The target is a cyclophilin-like domain-containing protein from Bacillota. Its site combines a hydrophobic helix near the N-terminus with strands and loops rich in aromatic and acidic side chains.

Target sequence: MKKMCLGLCLLMIISGCQKQSQNDLSDTYQEDYSHETTNKQNKGDNDMQQLTLTIHHQDFSVTLEDNATVTEFMKYLPMTITMDELHGNEKYYYMNQKLPTNAQSVDFIEAGDLMLFGDNCLVLFYKSFQTSYTYTRLGHVDDVNGFIKQIDSNSLQVNIYQ

Starting design, an 89-residue minibinder: LSEAGKALLEAILKVMRLYLQMVADDPEASEEARKKARRLLEEMKNGSGKFPEFRKKLKKAIEKNAQEAMRAADVYIKKNGIEGFTFAQ

Folding the sequences together gives this model.
Amino acid sequence: MKKMCLGLCLLMIISGCQKQSQNDLSDTYQEDYSHETTNKQNKGDNDMQQLTLTIHHQDFSVTLEDNATVTEFMKYLPMTITMDELHGNEKYYYMNQKLPTNAQSVDFIEAGDLMLFGDNCLVLFYKSFQTSYTYTRLGHVDDVNGFIKQIDSNSLQVNIYQ
Amino acid sequence: LSEAGKALLEAILKVMRLYLQMVADDPEASEEARKKARRLLEEMKNGSGKFPEFRKKLKKAIEKNAQEAMRAADVYIKKNGIEGFTFAQ
């Protein structure tokens, strides 16, 4: 396949046309210096919720983020979906519903990442790579090595439940 | 669609056609891949097949942002059986 360079050229063309003047995410300063969960002695909020993906009759737990998107997403479980392949590194599914979003630059995707693209596209990554795309994080598969062994280039049926 | 959005639409379509032409002319590509690329090029030229529906989806994606548009193009090419096309990584 002699087409890898074409993808880079395409990306540059689109970026040039976009030219948005950024109003960036300026609050970068504030990122956080350590903003860990201080002071939270209760339980719930920082307890890591999990869901289960069943793929080829094997169960994989996913540790979820604590955000509004996950809270709304959980209301649609259980679900059984067929995820399609894209790019050799992800399975995706367009939901009929829209979720709240907080898309941010992630810079680096890890295999096992579960993300929302846009407001309705569920994405399950099975390879690690750099990206300039923005996603809302949903969670991460706990047993990445076992998970990626179940993945090939075909569409993937996934049962998702809590 | 704004003027910038129309320009982005045409740029994405032009890049898609250039890629498909490259596949169609690639002697190392399988005969099946070359046939699919030529068929898709003809559908884009004539406004036939699933291209009119895709064009509507692409316009809506552009109204959201460029990443939505790039993903829509990648999905369309992949669903038509053509490998290796990606705007994003």

All structures and outcomes here are computed predictions, not laboratory measurements. Each trial swaps binder residues in the current lead, initially the starting design, and is compared with it. The residues they touch belong to the target.

Q: What comes of histidine in place of Lys64 and alanine in place of Phe87? Lys64 grazes target Asp119, while Phe87, in the binder's tail, rests on Leu10 and Ile14.

A: Computed binding goes down sharply, and no reliable pose emerges. Losing the ring's hydrophobic contact is a plausible cause, though either swap could contribute.

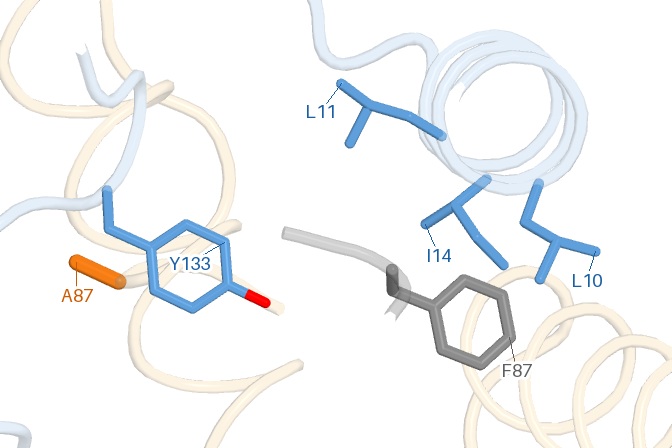
Alanine in place of Phe87, overlaid on the earlier pose near target Leu10 and Ile14, with the old side chain gray, the new orange and target residues blue. Each close-up shows one of several predicted models, with close polar atoms joined by dashes; the text follows the consensus of the predictions, so the two can differ.

Q: What about asparagine in place of Val15, which sits in binder helix 1 against target Leu10 and Ile13?

A: Predicted binding is much weaker. The binder shifts, Asn15 only brushes Leu11, and binder Tyr19 and Met22 leave Leu6. A polar amide probably suits this greasy helix poorly.

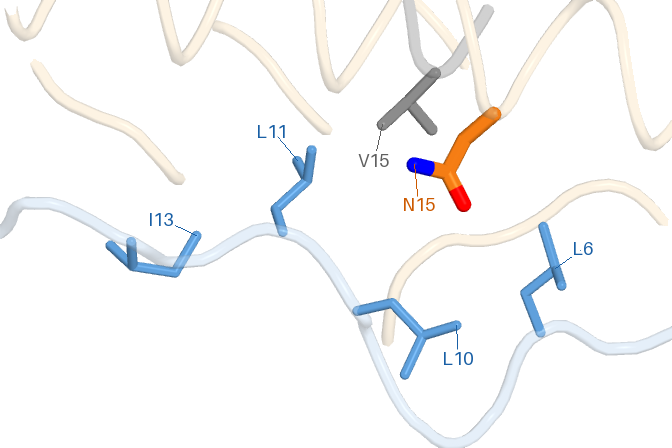
Asparagine in place of Val15, near target Leu10, Leu11 and Ile13.

Q: In binder helix 4, Met70 touches target Tyr133, and Val75 touches Leu86 and Tyr92. How do glutamine in place of Met70 and aspartate in place of Val75 fare?

A: They bring a large predicted loss and leave the binder's placement uncertain. Both put polar groups into hydrophobic contacts, and burying aspartate's charge may be especially costly.

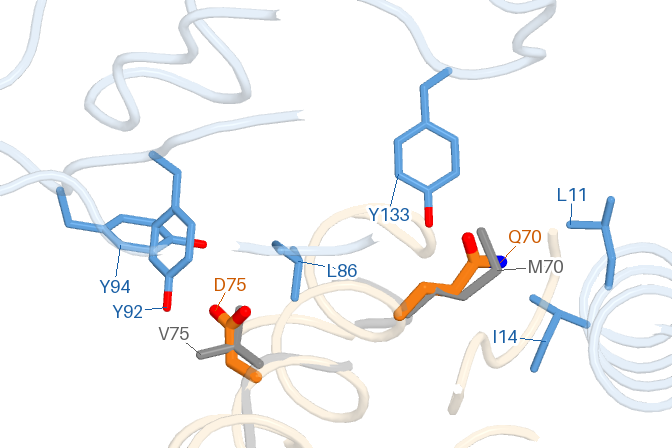
Glutamine in place of Met70 and aspartate in place of Val75, overlaid on the earlier pose near target Leu86, Tyr92 and Tyr133.

Q: What follows from alanine in place of Ile12 and methionine in place of Gln67? Ile12 has no consistent partner; Gln67 lies against target Phe117 and Tyr133 and hydrogen-bonds to Ser132 and Thr134.

A: The modelled interface deteriorates greatly, with no dependable pose. Methionine cannot replace the amide's hydrogen bonds, and shrinking Ile12 might also loosen the binder's fold.

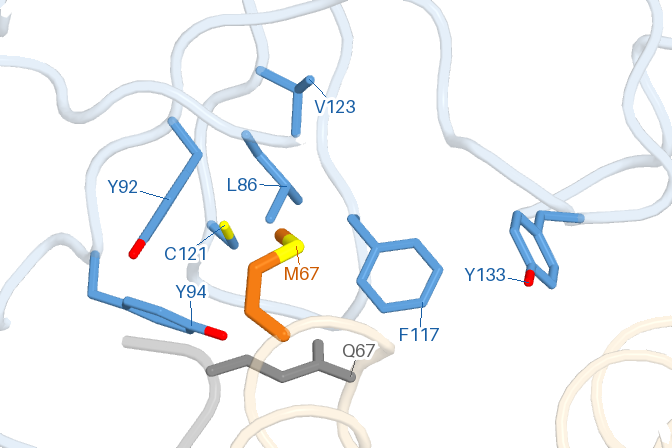
Methionine in place of Gln67, near target Phe117 and Tyr133.

Q: And tryptophan in place of both Glu28, a loop residue salt-bridged to target Lys2, and Val75, on Leu86 and Tyr92?

A: This design is predicted to bind far more weakly and cannot be placed with confidence. The lost charge, crowding at position 75, or both may be responsible.

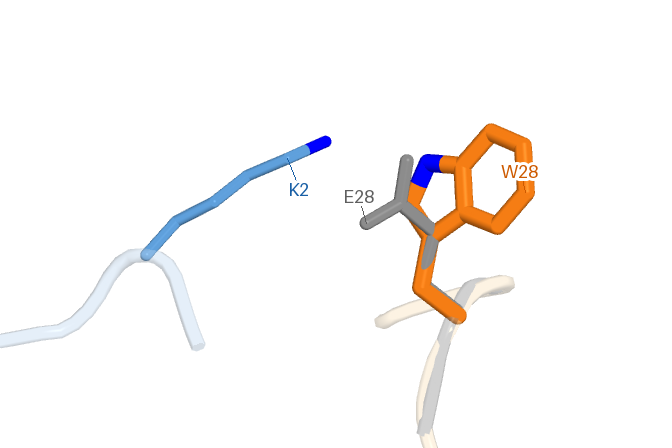
Tryptophan in place of Glu28, overlaid on the earlier pose near target Lys2.

Q: What do aspartate in place of Met22 and asparagine in place of Arg71 do? Met22 touches target Leu6; Arg71 salt-bridges to Glu90, hydrogen-bonds to Tyr94 and leans on Phe117.

A: Computed binding goes down steeply, leaving no trustworthy pose. Asparagine lacks arginine's reach and charge, a likely cost, although the swaps are not tested separately.

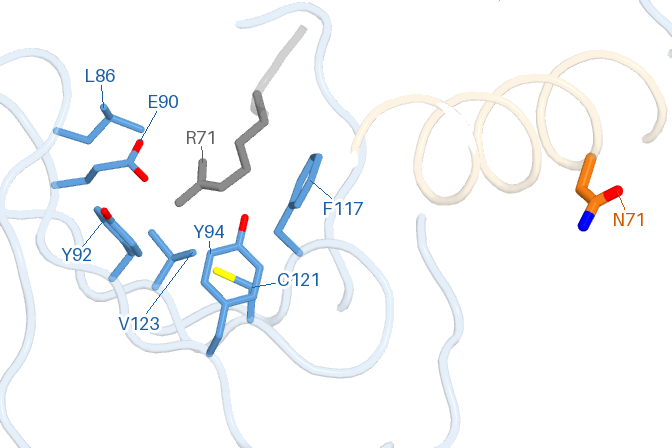
Asparagine in place of Arg71, overlaid on the earlier pose near target Glu90, Tyr94 and Phe117.

Q: How about serine in place of Val75, on target Leu86 and Tyr92, with tryptophan in place of Lys78, on Glu85 and Leu86?

A: The predicted loss is large and the pose unresolved. Serine may give up useful hydrophobic contact, and tryptophan may be too bulky.

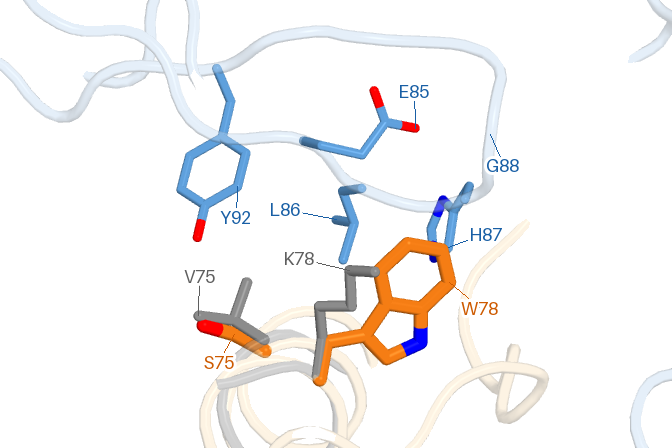
Serine in place of Val75 and tryptophan in place of Lys78, overlaid on the earlier pose near target Glu85, Leu86 and Tyr92.

Q: How about glutamate in place of Asp74, hydrogen-bonded to target His87, with isoleucine in place of Val75, on Leu86 and Tyr92?

A: Predicted binding is stronger, and this becomes the current lead. Glu74 touches and hydrogen-bonds to both His87 and Tyr133, while Ile75 adds Tyr94. The pose shifts, costing binder Glu68 and Phe85 their packing. Extra reach with unchanged chemistry probably helps, though neither swap can be credited alone.

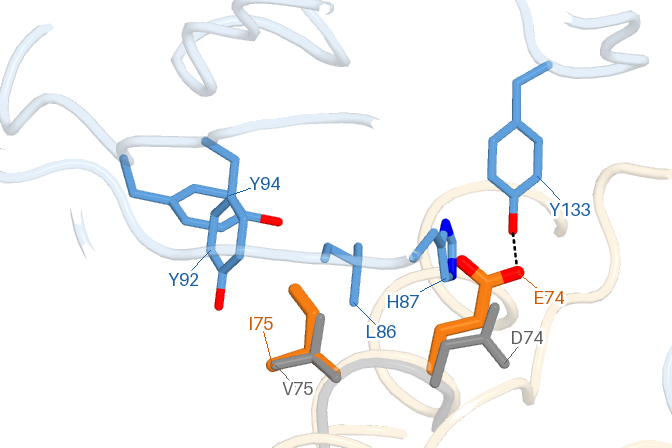
Glutamate in place of Asp74 and isoleucine in place of Val75, near target His87, Tyr94 and Tyr133.

Q: What happens with phenylalanine in place of Ala4 and isoleucine in place of Ala88? Ala4 has no regular partner; Ala88 touches target Tyr133 and shares a backbone hydrogen bond with Ser132.

A: Computed binding goes down. Phe4 finds no lasting contact, and Ile88 touches Ser132 and Tyr133 without the backbone bond. Its branched side chain may push the tail out of position.

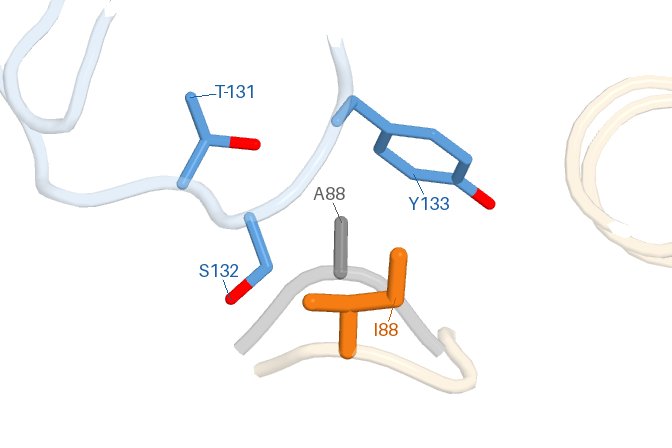
Isoleucine in place of Ala88, near target Ser132 and Tyr133.

Q: What about methionine in place of both Ala11, which skims target Ile13 and Cys17, and Asp26, a loop residue without a steady partner?

A: Predicted binding is about the same. Met26 reaches Met4 in a shifted pose, while Met11 holds no contact. The added packing brings no evident net benefit.

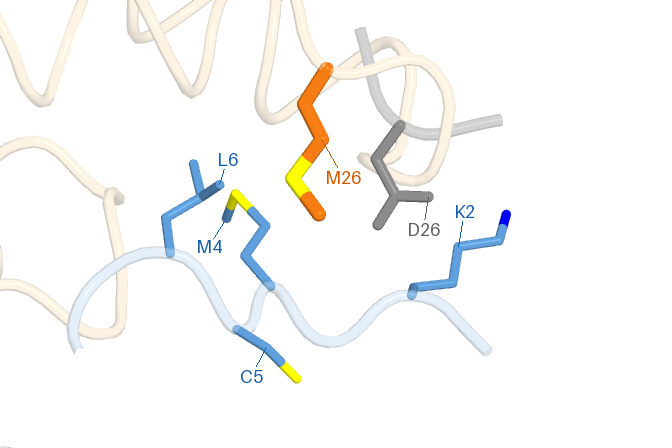
Methionine in place of Asp26, near target Met4.

Q: Binder Arg71 engages target Glu90, Tyr94 and Phe117, and Phe87 now just grazes Ser132 and Tyr133. What comes of glutamine in place of Arg71 and asparagine in place of Phe87?

A: The modelled interface deteriorates severely, with no reliable placement. Removing the salt bridge is again a likely cause, but the lost ring may matter too.

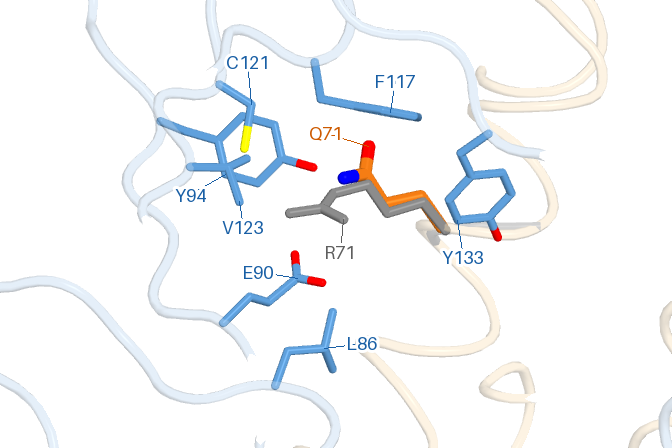
Glutamine in place of Arg71, overlaid on the earlier pose near target Glu90, Tyr94 and Phe117.

Q: How do phenylalanine in place of Leu18 and lysine in place of Met22 fare? Neither helix 1 residue steadily touches the target in the current lead.

A: Computed binding is essentially unchanged. Phe18 only brushes Cys9 and Lys22 has no firm partner, so both probably remain peripheral.

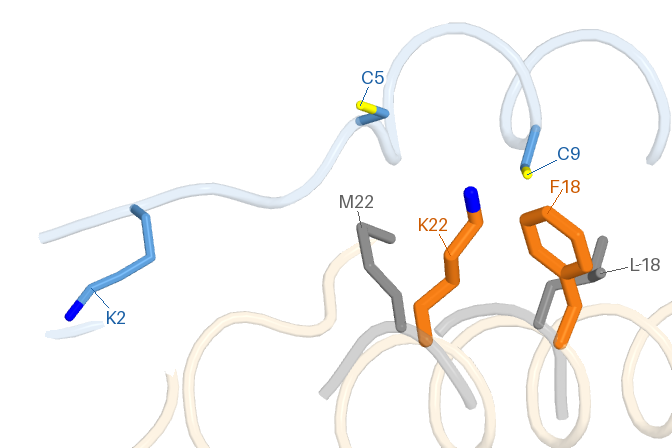
Phenylalanine in place of Leu18 and lysine in place of Met22, near target Lys2, Cys5 and Cys9.

Q: And glutamate in place of the unengaged Met22, with serine in place of Thr86, a tail residue on target His87?

A: The pair gives a predicted gain and joins the current lead. Glu22 grazes Lys2, Ser86 stays on His87, and in the shifted pose binder Arg71 gains a backbone hydrogen bond with Tyr133. That bond or attraction to Lys2 may help; the swapped residues' own contacts explain little.

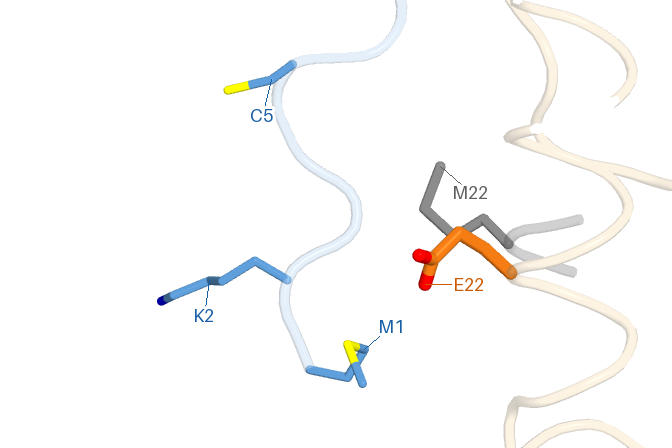
Glutamate in place of Met22, near target Met1, Lys2 and Cys5.

Q: What follows from glutamate in place of Ala4 and methionine in place of Ile12, which lightly touch target Gln20 and Leu10, respectively?

A: Predicted binding is weaker. Yet Glu4 forms a salt bridge with Lys19 and Met12 settles on Leu10, so the contacts do not explain the result.

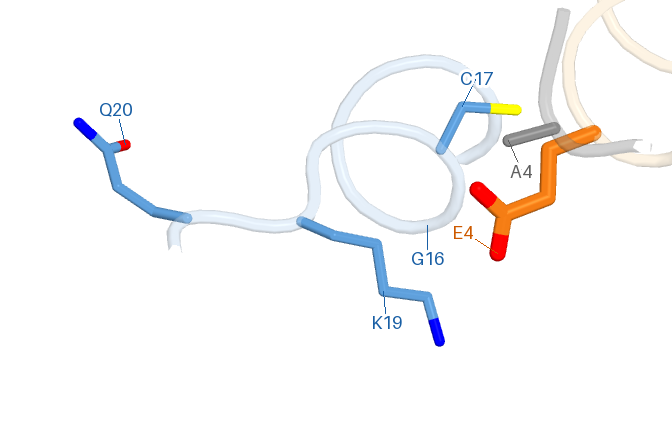
Glutamate in place of Ala4, near target Lys19 and Gln20.

Q: What does tyrosine in place of Lys78 do, where the lysine lies along target Glu85 and Leu86?

A: The design is predicted to bind more tightly and becomes the current lead. Tyr78 keeps both contacts and adds His87, while binder Lys79 gains a salt bridge with Asp84. The flat ring probably covers this stretch better than a flexible chain.

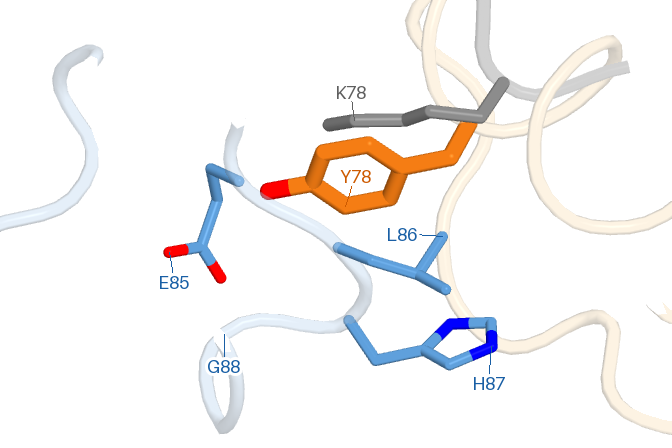
Tyrosine in place of Lys78, near target Glu85, Leu86 and His87.

Q: What about arginine in place of Glu68, which rests on target Phe117, and valine in place of Phe85, now on Leu6?

A: Computed binding goes down sharply. Arg68 keeps Phe117 and even salt-bridges to Asp119, but Val85 only skims Lys3 and His87, and the shifted pose brings binder Lys64 near target Lys98. Lost packing and charge repulsion may outweigh the new bridge.

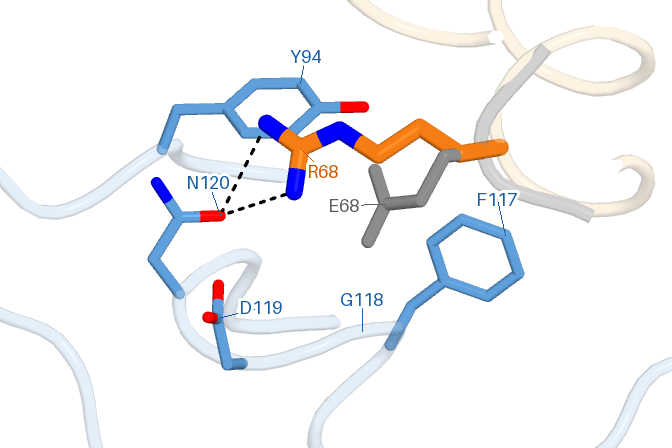
Arginine in place of Glu68, near target Phe117 and Asp119.

Q: In the tail, Phe87 sits on target Leu10, while Ala88 touches Tyr133 and pairs its backbone with Ser132. What happens with serine in place of Phe87 and isoleucine in place of Ala88?

A: The modelled interface deteriorates. Ser87 makes only glancing contacts, and Ile88 moves to Phe129, losing the Ser132 bond. Binder Gln89 gains a backbone bond with Gln130, apparently too little to compensate.

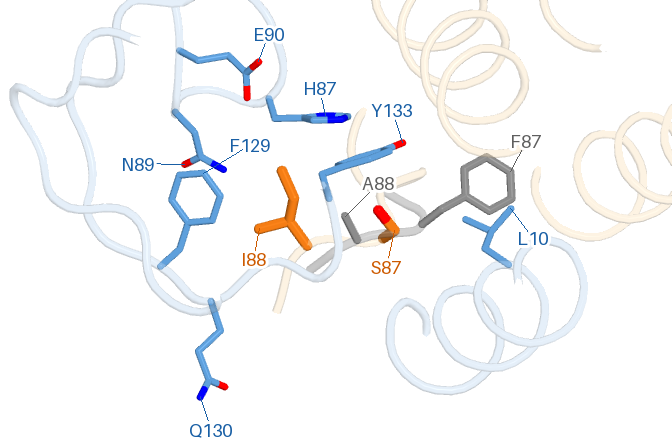
Serine in place of Phe87 and isoleucine in place of Ala88, near target Leu10, Phe129 and Tyr133.

Q: How does isoleucine in place of Gln67 fare? The glutamine lies against target Phe117 and Tyr133 and hydrogen-bonds to the backbone and side chain of Thr134.

A: There is a large predicted loss. Ile67 still touches both rings but forms no hydrogen bonds, and binder Met70 and Arg71 lose their links to Tyr133. This lone swap suggests that the amide anchors helix 4 in a way packing cannot.

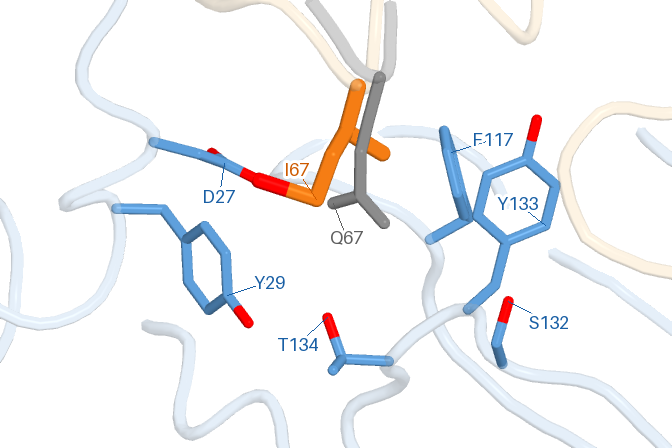
Isoleucine in place of Gln67, near target Phe117, Tyr133 and Thr134.

The best design overall carries glutamate in place of Met22 and of Asp74, isoleucine in place of Val75, tyrosine in place of Lys78 and serine in place of Thr86. Its interface is confidently modelled, and its predicted binding is far stronger than the starting design's.

Final sequence: LSEAGKALLEAILKVMRLYLQEVADDPEASEEARKKARRLLEEMKNGSGKFPEFRKKLKKAIEKNAQEAMRAAEIYIYKNGIEGFSFAQ

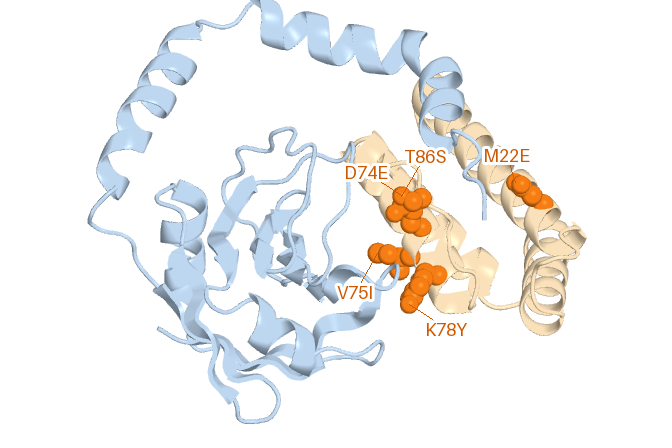
The whole final complex, with the target pale blue, the binder pale orange and side chains that differ from the start as orange spheres.

The predictions favor an interface carried by binder helix 4. Its polar anchors are glutamine at 67 for target Thr134, arginine at 71 for Glu90 and Tyr94, and glutamate at 74 for His87 and Tyr133. Packing comes from methionine at 70 on Leu10 and Tyr133, a medium-sized hydrophobic residue such as isoleucine at 75 among Leu86, Tyr92 and Tyr94, and tyrosine at 78 along Glu85 to His87. Of these positions, only 67 and 78 are tested alone.

Elsewhere, the predictions favor a hydrophobic residue at binder position 15, phenylalanines at 85 and 87 against target Leu6 and Leu10, and a small residue at 88 that lets the backbone pair with Ser132. They argue against making these hydrophobic positions polar, replacing the anchors at 67 and 71, crowding positions 75 or 88, and counting on an extra salt bridge alone to improve a design.